Substitutions in a minibinder against a bacterial BLUF domain-containing protein

The site on this bacterial BLUF domain-containing protein poses a problem of mixed chemistry. Leucine, valine and phenylalanine side chains spread across its helices and strands, bordered by acidic residues and polar loops. A binder, here a helical minibinder of 88 residues, must cover the hydrophobic surface without leaving nearby polar groups unpartnered. All structures and binding outcomes are computed, and none has been tested experimentally.

Target sequence: MNLTRLVYYSQRNPSMSLNMEELLEVCQRNNAPMNVTGILHYNGNYFLQVLEGGRAEVSAIYHRIAADPRHVNIILMSCTDVRERIFPTWSMGLHEGMGEETNEIFLRYFPSNTVNPEAVSVESLLDFLQDVSSELA

Starting binder, the first lead: SKEKAKKFLRFMAGNQIAIGMFFSEEDAGRVFDALVSILQKIADKWLSEEDKAEIQRLIDEAAAEPDKVKRHAKLAEVMRRMEEIMSQ

Co-folded model of the target and the binder:
């Protein structure tokens, strides 16, 4: 059976409180009966979610997600056929910010505390990693 | 410091999926190689020989993955494991 992997990016709706435990429970309740798995990543600024499962099931879950008022500016990044799941069990990633010193280094090169190809060049990211490496020496 | 290294591991683990998804195969690979070098420095500095061997096996498993998204996802798990060890 072919699997579909869907990736989207969205921004938190700042008008609503966010409870990640509650959000995770909703995701698990909606996804488990449909054999949809993946990871929900939230870094204090944006959501990035990967959904894997049957095409119809992933499509249905995505439509429910798009209607969820807890986030806005939803951008579908990809929807592709895949041979196997990356995230065979449902999990939810939380991104806590970098430590104070790491945040200051990262923000020397980037406008926000996240890696986004439209806001981050690979050369700037490699420069950041070189600075981190030098501080470890 | 050890605490700065742990914070870096948490931060970068949370960004691996984005790197794998958004950068080209070549660029994602360059970032992967730079990260492996940093992980090895962290391991040399703060991990026991037994734990370094475990981490190196996990790095090798990640590096062997031909799909860039899976490769970076595996690298994120290496980073989480290293941070876990360093927090014991």
């Amino acid at each position: 059976m072919n699997l579909t992997r869907l990736v989207y990016y969205s921004q938190r709706n700042p008008s609503m409180s966010l409870n990640m435990e509650e959000l995770l429970e909703v995701c698990q309740r909606n996804n488990a009966p449909m054999n949809v798995t993946g990871i929900l990543h939230y870094n204090g600024n944006y959501f990035l979610q990967v959904l894997e499962g049957g095409r119809a099931e992933v499509s249905a879950i995505y439509h429910r997600i798009a209607a969820d008022p807890r986030h806005v500016n939803i951008i579908l990044m990809s929807c592709t056929d895949v041979r196997e799941r990356i995230f065979p069990t449902w999990s939810m990633g939380l991104h806590e910010g970098m430590g104070e010193e790491t945040n200051e280094i990262f923000l020397r090169y980037f406008p926000s505390n996240t890696v986004n190809p439209e806001a981050v060049s690979v050369e700037s990211l490699l420069d950041f990693l070189q600075d981190v490496s030098s501080e470890l020496a | 410091s050890k605490e700065k290294a742990k914070k870096f591991l948490r931060f970068m683990a949370g960004n691996q999926i984005a790197i794998g998804m958004f950068f080209s195969e070549e660029d994602a690979g360059r970032v992967f190689d730079a990260l492996v070098s940093i992980l090895q420095k962290i391991a040399d500095k703060w991990l026991s020989e037994e734990d370094k061997a475990e981490i190196q096996r996990l790095i090798d498993e990640a590096a062997a993955e031909p799909d860039k998204v899976k490769r970076h996802a595996k690298l994120a798990e290496v980073m989480r494991r290293m941070e876990e060890i360093m927090s014991q």

Every substitution is made in the binder, on the current lead.

Trial 1. With G14A/F23V/I38L, predicted binding holds steady. In helix 1, binder Ala14 keeps the backbone hydrogen bond to target His41. Binder loop residue 23, now valine, retains target Val122 but exchanges Ser121 and Leu125 for Val120. In helix 2, binder Leu38 trades target Leu129 for Leu136. Packing gains and losses plausibly cancel, and the starting design remains the current lead.

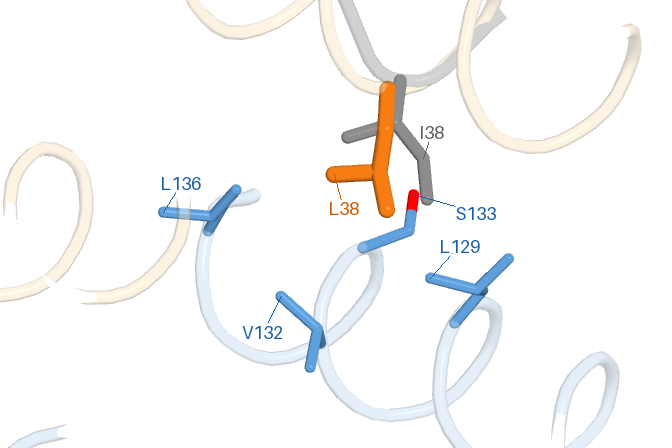
I38L beside target Leu129, Val132, Ser133 and Leu136, with the old side chain gray, the new one orange and target residues blue. Here and below, any dashes link polar atoms that lie close in one sampled model; the description keeps to bonds found in a majority of the models.

Trial 2. The D27M/L35I variant shows reduced predicted binding. In the current lead, binder Asp27 rests against target Val122 and binder Leu35 against target Leu129. Both replacements look suited to hydrophobic neighbors, yet the variant cannot be placed reliably on the target, so contacts offer no explanation. Neither is kept.

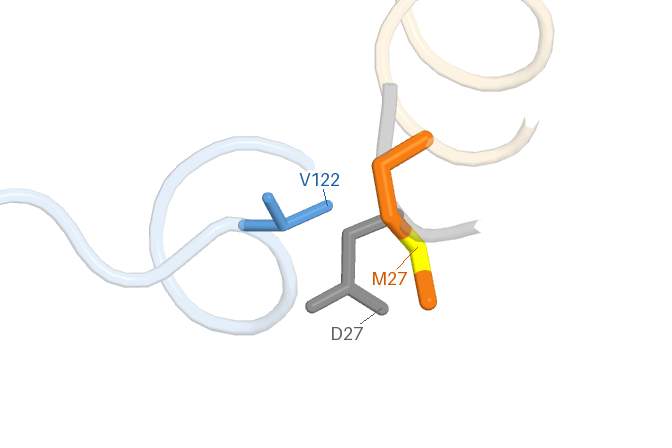
D27M beside target Val122.

Trial 3. The binder with F23M/D27W/R30K is predicted to underperform the current lead, and its binding position is uncertain. Binder Phe23 and Asp27 originally flank target Val122, while binder Arg30 forms a salt bridge with target Glu123. Lysine preserves the charge but is shorter, and tryptophan adds considerable bulk. Either could disturb this corner, as could losing the phenyl ring.

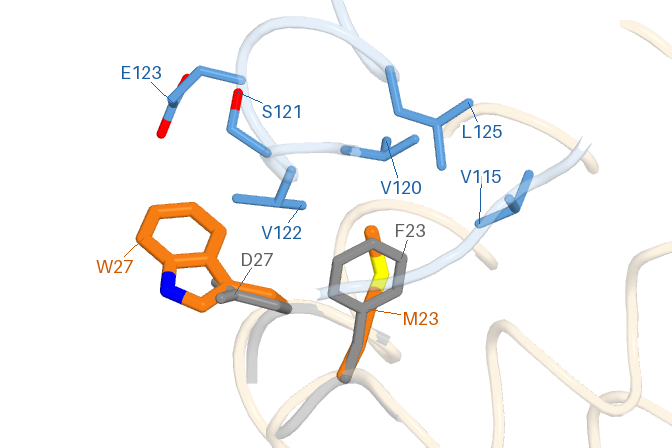
F23M and D27W laid onto the earlier design's pose, near target Val120, Val122, Glu123 and Leu125.

Trial 4. Modeling places F11R/D27S below the current lead, again without a dependable pose. Binder Phe11 packs against target Phe106, Asn113 and Phe128, a largely aromatic setting that probably suits a charged arginine poorly. Binder Asp27 has now been replaced in each of three weaker variants, though never alone.

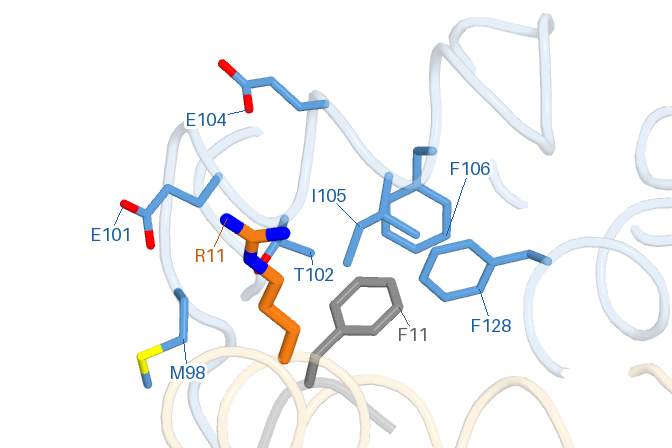
F11R among target Met98, Glu101, Ile105, Phe106 and Phe128.

Trial 5. With I17L/A34L, predicted binding improves. Binder Ile17 touched only target Leu48, whereas leucine also reaches Ile39 and His41 on the strands. Binder Leu34 adds target Leu126 to the Leu129 contact made by alanine. Elsewhere, the backbone of binder Gly14 gains a hydrogen bond to target Asn43, and binder Met12 meets target Leu129. Fuller hydrophobic coverage is the likely benefit, and both substitutions enter the current lead.

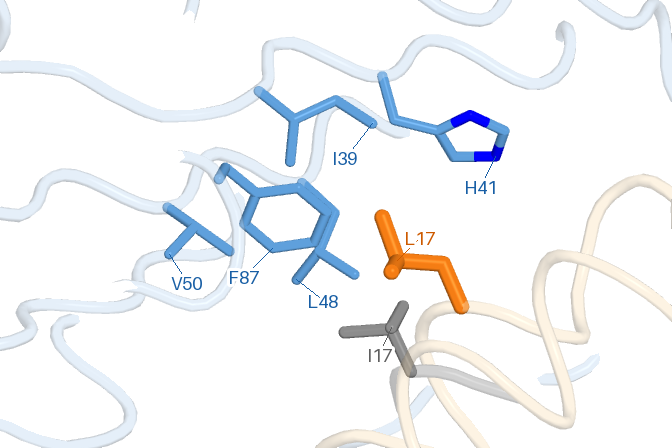
I17L against target Ile39, His41, Leu48 and Val50.

Trial 6. The G14A/A73K variant shows weaker predicted binding. Binder Ala14 only grazes target His41 and Asn43, losing glycine's backbone hydrogen bonds. In helix 4, binder Lys73 reaches target Ile39, which alanine did not, but brings a charge toward a hydrophobic side chain. Since G14A was tolerated in trial 1, the cost may come from the lysine or from the altered fit of this lead.

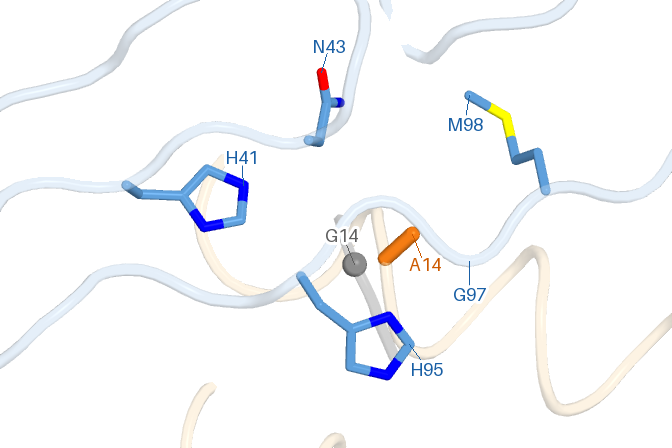
G14A near target His41, Asn43, His95, Gly97 and Met98.

Trial 7. The binder with R10K/I42V/R80T is predicted to match the current lead. Binder Val42 covers target Leu136 as isoleucine did. Binder Arg10 had no consistent partner, and lysine merely brushes target Met98 and Glu100. Binder Thr80 gives up only a marginal contact with target His95. Little changes at the interface, and the current lead stays.

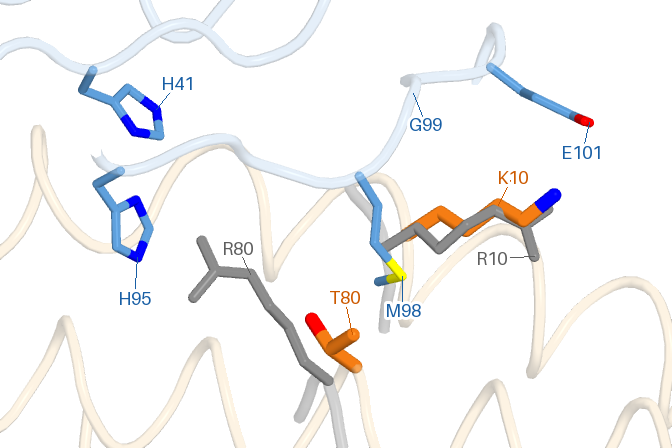
R10K and R80T near target His41, His95, Met98 and Glu101.

Trial 8. Modeling places F11Y/I38M far below the current lead and yields no trustworthy pose. Binder Phe11 sits among target Met98, Phe106, Asn113 and Thr114, where an added hydroxyl may lack room or a partner. Methionine at binder position 38 also puts a longer, more flexible chain where isoleucine met target Leu129, Val132 and Ser133. Their effects cannot be separated.

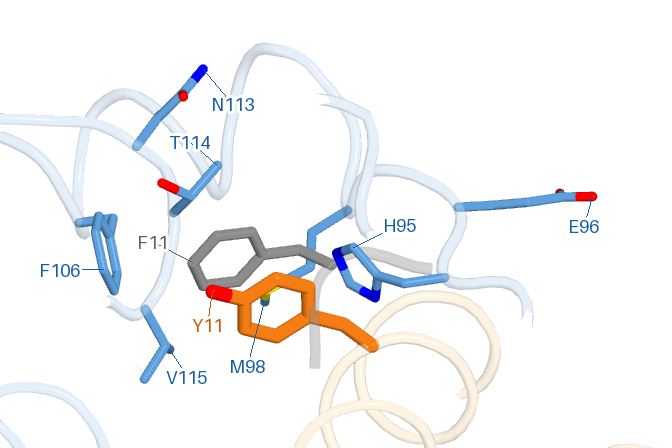
F11Y near target Met98, Phe106, Asn113 and Thr114.

Trial 9. With F22Q/I38V/A73L, predicted binding improves. Binder Leu73 makes a new contact with target Phe87, and binder Lys70 gains a hydrogen bond to the backbone of target Ile86. However, binder Gln22 exchanges phenylalanine's packing on target Val7, Leu48, Met77 and Pro117 for Glu118, and binder Val38 retains only target Ser133. Better anchoring of helix 4 may outweigh these losses, though the contacts explain the gain only partly. All three substitutions carry forward.

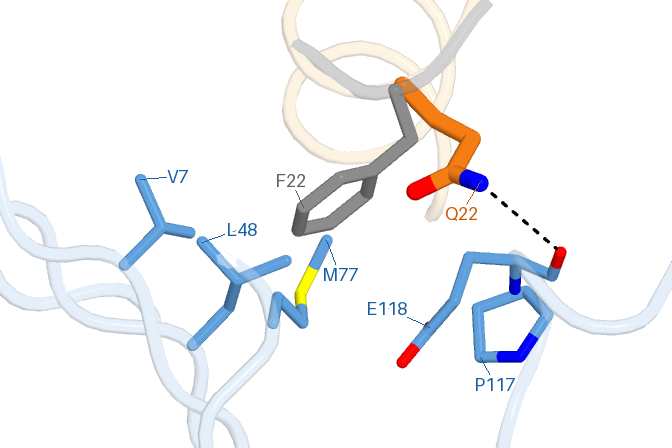
F22Q near target Val7, Leu48, Met77, Pro117 and Glu118.

Trial 10. The R10M/K70E variant shows sharply reduced predicted binding. In this lead, binder Arg10 forms a hydrogen bond with target His95 and a salt bridge with target Glu101, whereas methionine only packs against target Met98. Binder Glu70 still touches target Ile86 but loses the bond to its backbone. Removing two positive hydrogen-bond donors opposite an acidic target probably accounts for the decline.

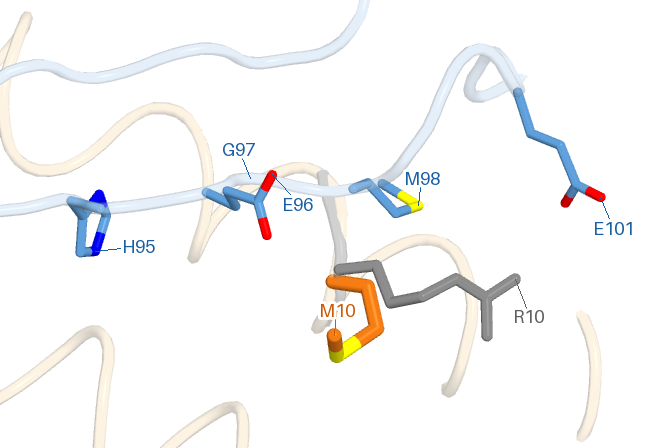
R10M near target His95, Gly97, Met98 and Glu101.

Trial 11. The binder with R10F/V38S is predicted to underperform the current lead. Binder Phe10 lies against target His95, Gly97 and Met98 but cannot reproduce arginine's polar bonds. Binder Ser38 scarcely reaches target Leu129 and Ser133, and nearby binder Lys41 loses its contact with target Leu136. A hydrophobic ring at a polar edge and a small polar residue on the packing face may both contribute.

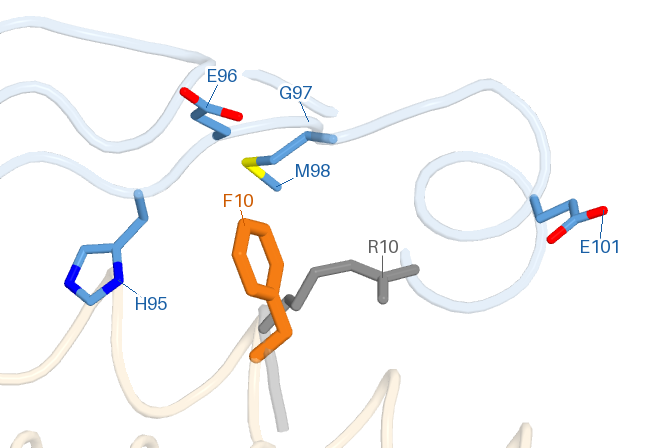
R10F near target His95, Gly97, Met98 and Glu101.

Trial 12. Modeling places K7A/F8Y above the current lead. Binder Tyr8 keeps the ring contacts with target Phe128 and Val132, exchanges Leu129 for Phe106, and forms a hydrogen bond with target Glu135. Binder Lys4 gains a salt bridge to that same glutamate, and binder Phe11 reaches target Phe110. Binder position 7 is marginal both before and after. The tyrosine plausibly helps by joining aromatic packing to a polar bond at the rim, and both substitutions are adopted.

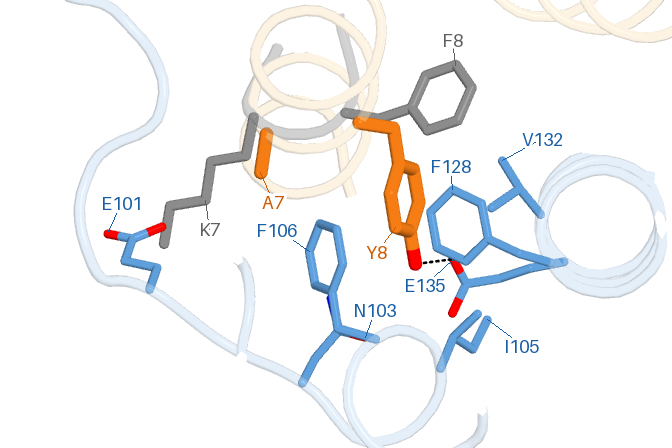
F8Y and K7A near target Glu101, Phe106, Phe128, Val132 and Glu135.

Trial 13. With A18M/F23Y, predicted binding worsens. Binder Met18 extends alanine's contact with target Pro117 to Leu48 and Val120. Binder Tyr23 keeps target Val122 and Leu125 and replaces packing on Val120 with a hydrogen bond to its backbone. These apparently useful contacts do not explain the decline, although crowding by two larger side chains is possible.

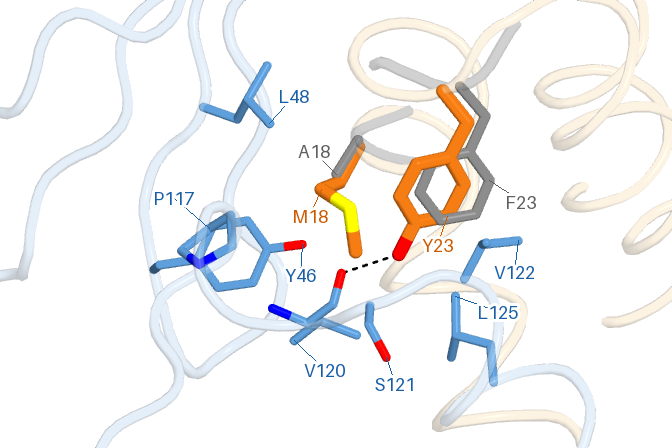
F23Y and A18M near target Leu48, Pro117, Val120, Val122 and Leu125.

Trial 14. The F11M/N15R/R80L variant shows much weaker predicted binding and no reliable placement. It removes the binder Phe11 ring from among target Phe106, Phe110, Val115 and Phe128, and replaces binder Asn15, which forms a hydrogen bond with target Tyr46. Binder Arg80 was only peripheral. Every replacement of Phe11 has accompanied an uncertain pose, suggesting that its shape matters, although none was tested alone.

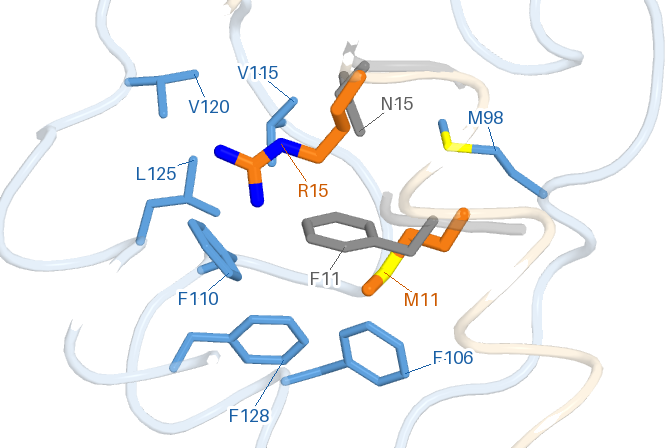
F11M and N15R laid onto the earlier design's pose, near target Phe106, Phe110, Val115 and Phe128.

Trial 15. The binder with Y8R/R10K is predicted to fall well short of the current lead. Binder Arg8 forms a salt bridge with target Glu135 but loses target Phe106 and Phe128. Binder Lys10 touches target Glu96 and lacks arginine's hydrogen bond to the backbone of target Gly97. R10K was tolerated in trial 7, when arginine had no regular partner, so it may cost more here, but the lost aromatic packing is also a likely cause.

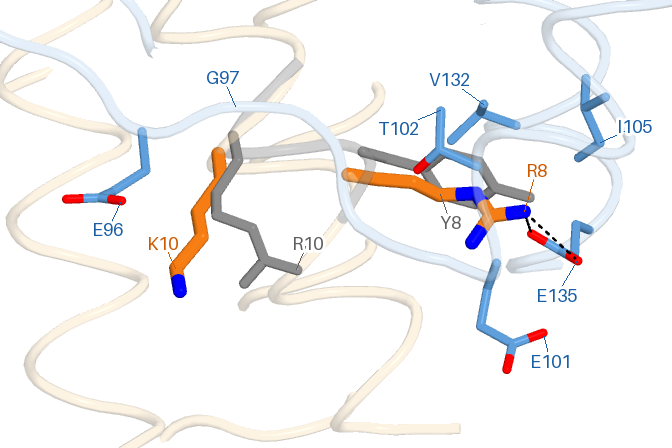
Y8R and R10K near target Glu96, Gly97, Val132 and Glu135.

Trial 16. Modeling places F23G/R80E far below the current lead. Binder Gly23 abandons the packing on target Val120, Val122 and Leu125, while binder Glu80 turns a fringe position into a hydrogen-bond partner for target His95. Valine at position 23 was tolerated in trial 1, so the likelier problem is losing the hydrophobic side chain altogether, perhaps with added loop flexibility.

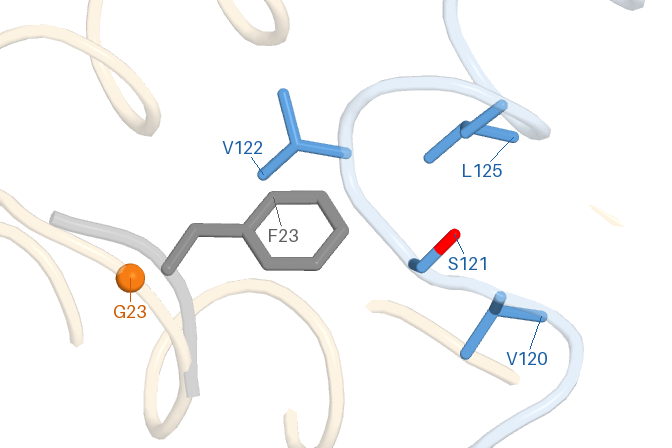
F23G near target Val120, Ser121, Val122 and Leu125.

Trial 17. With A7L/Y8F/R30Q, predicted binding worsens. Binder Leu7 gains packing on target Ile105, but binder Phe8 cannot form the hydrogen bond to target Glu135, and the salt bridge from binder Lys4 also disappears. Binder Gln30 retains target Leu126 while losing the salt bridge to target Glu123. The added hydrophobic contact apparently fails to offset leaving both glutamates without these partners.

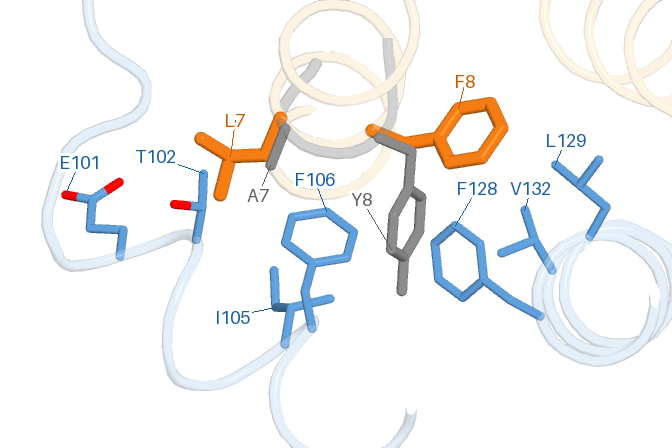
Y8F and A7L near target Ile105, Phe106, Phe128, Leu129 and Val132.

The best design is that of trial 12, carrying K7A/F8Y/I17L/F22Q/A34L/I38V/A73L. It is predicted to bind far better than the starting design, with a confidently modeled interface.

Final binder: SKEKAKAYLRFMAGNQLAIGMQFSEEDAGRVFDLLVSVLQKIADKWLSEEDKAEIQRLIDEAAAEPDKVKRHLKLAEVMRRMEEIMSQ

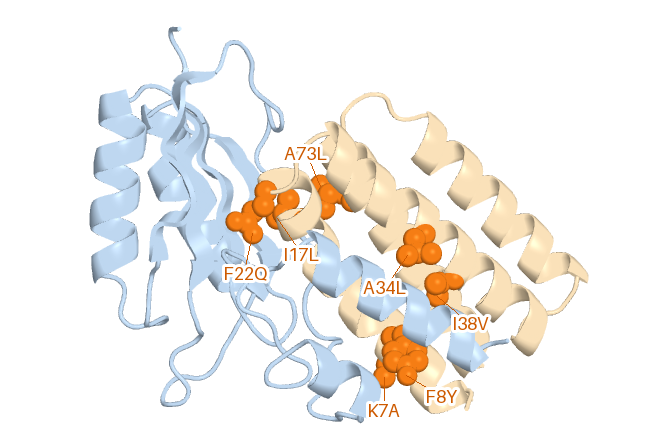
The final complex, with the target pale blue, the binder pale orange and side chains that differ from the start shown as orange spheres.

Substitutions were always tested in groups, so preferences at single positions remain inferences. The predictions favor a broad hydrophobic face. Binder Tyr8 and Phe11 supply rings for target Phe106 and Phe128, and binder position 23 supplies a hydrophobic side chain for the patch around target Val122. Leucines at binder positions 17, 34 and 73 cover target Ile39 and Leu48, Leu126 and Leu129, and Phe87, respectively. Binder position 38 accepts valine, isoleucine or leucine.

At the rim, the predictions favor matched polar groups: binder Lys4 and the Tyr8 hydroxyl for target Glu135, binder Arg30 for target Glu123, binder Arg10 for the target loop around Gly97, and binder Asn15 for target Tyr46. They also favor retaining binder Asp27 and Lys70. They argue against replacing binder Phe11, putting charge in place of the ring at position 8, removing the side chain at position 23, or trading polar bonds at the rim for hydrophobic bulk.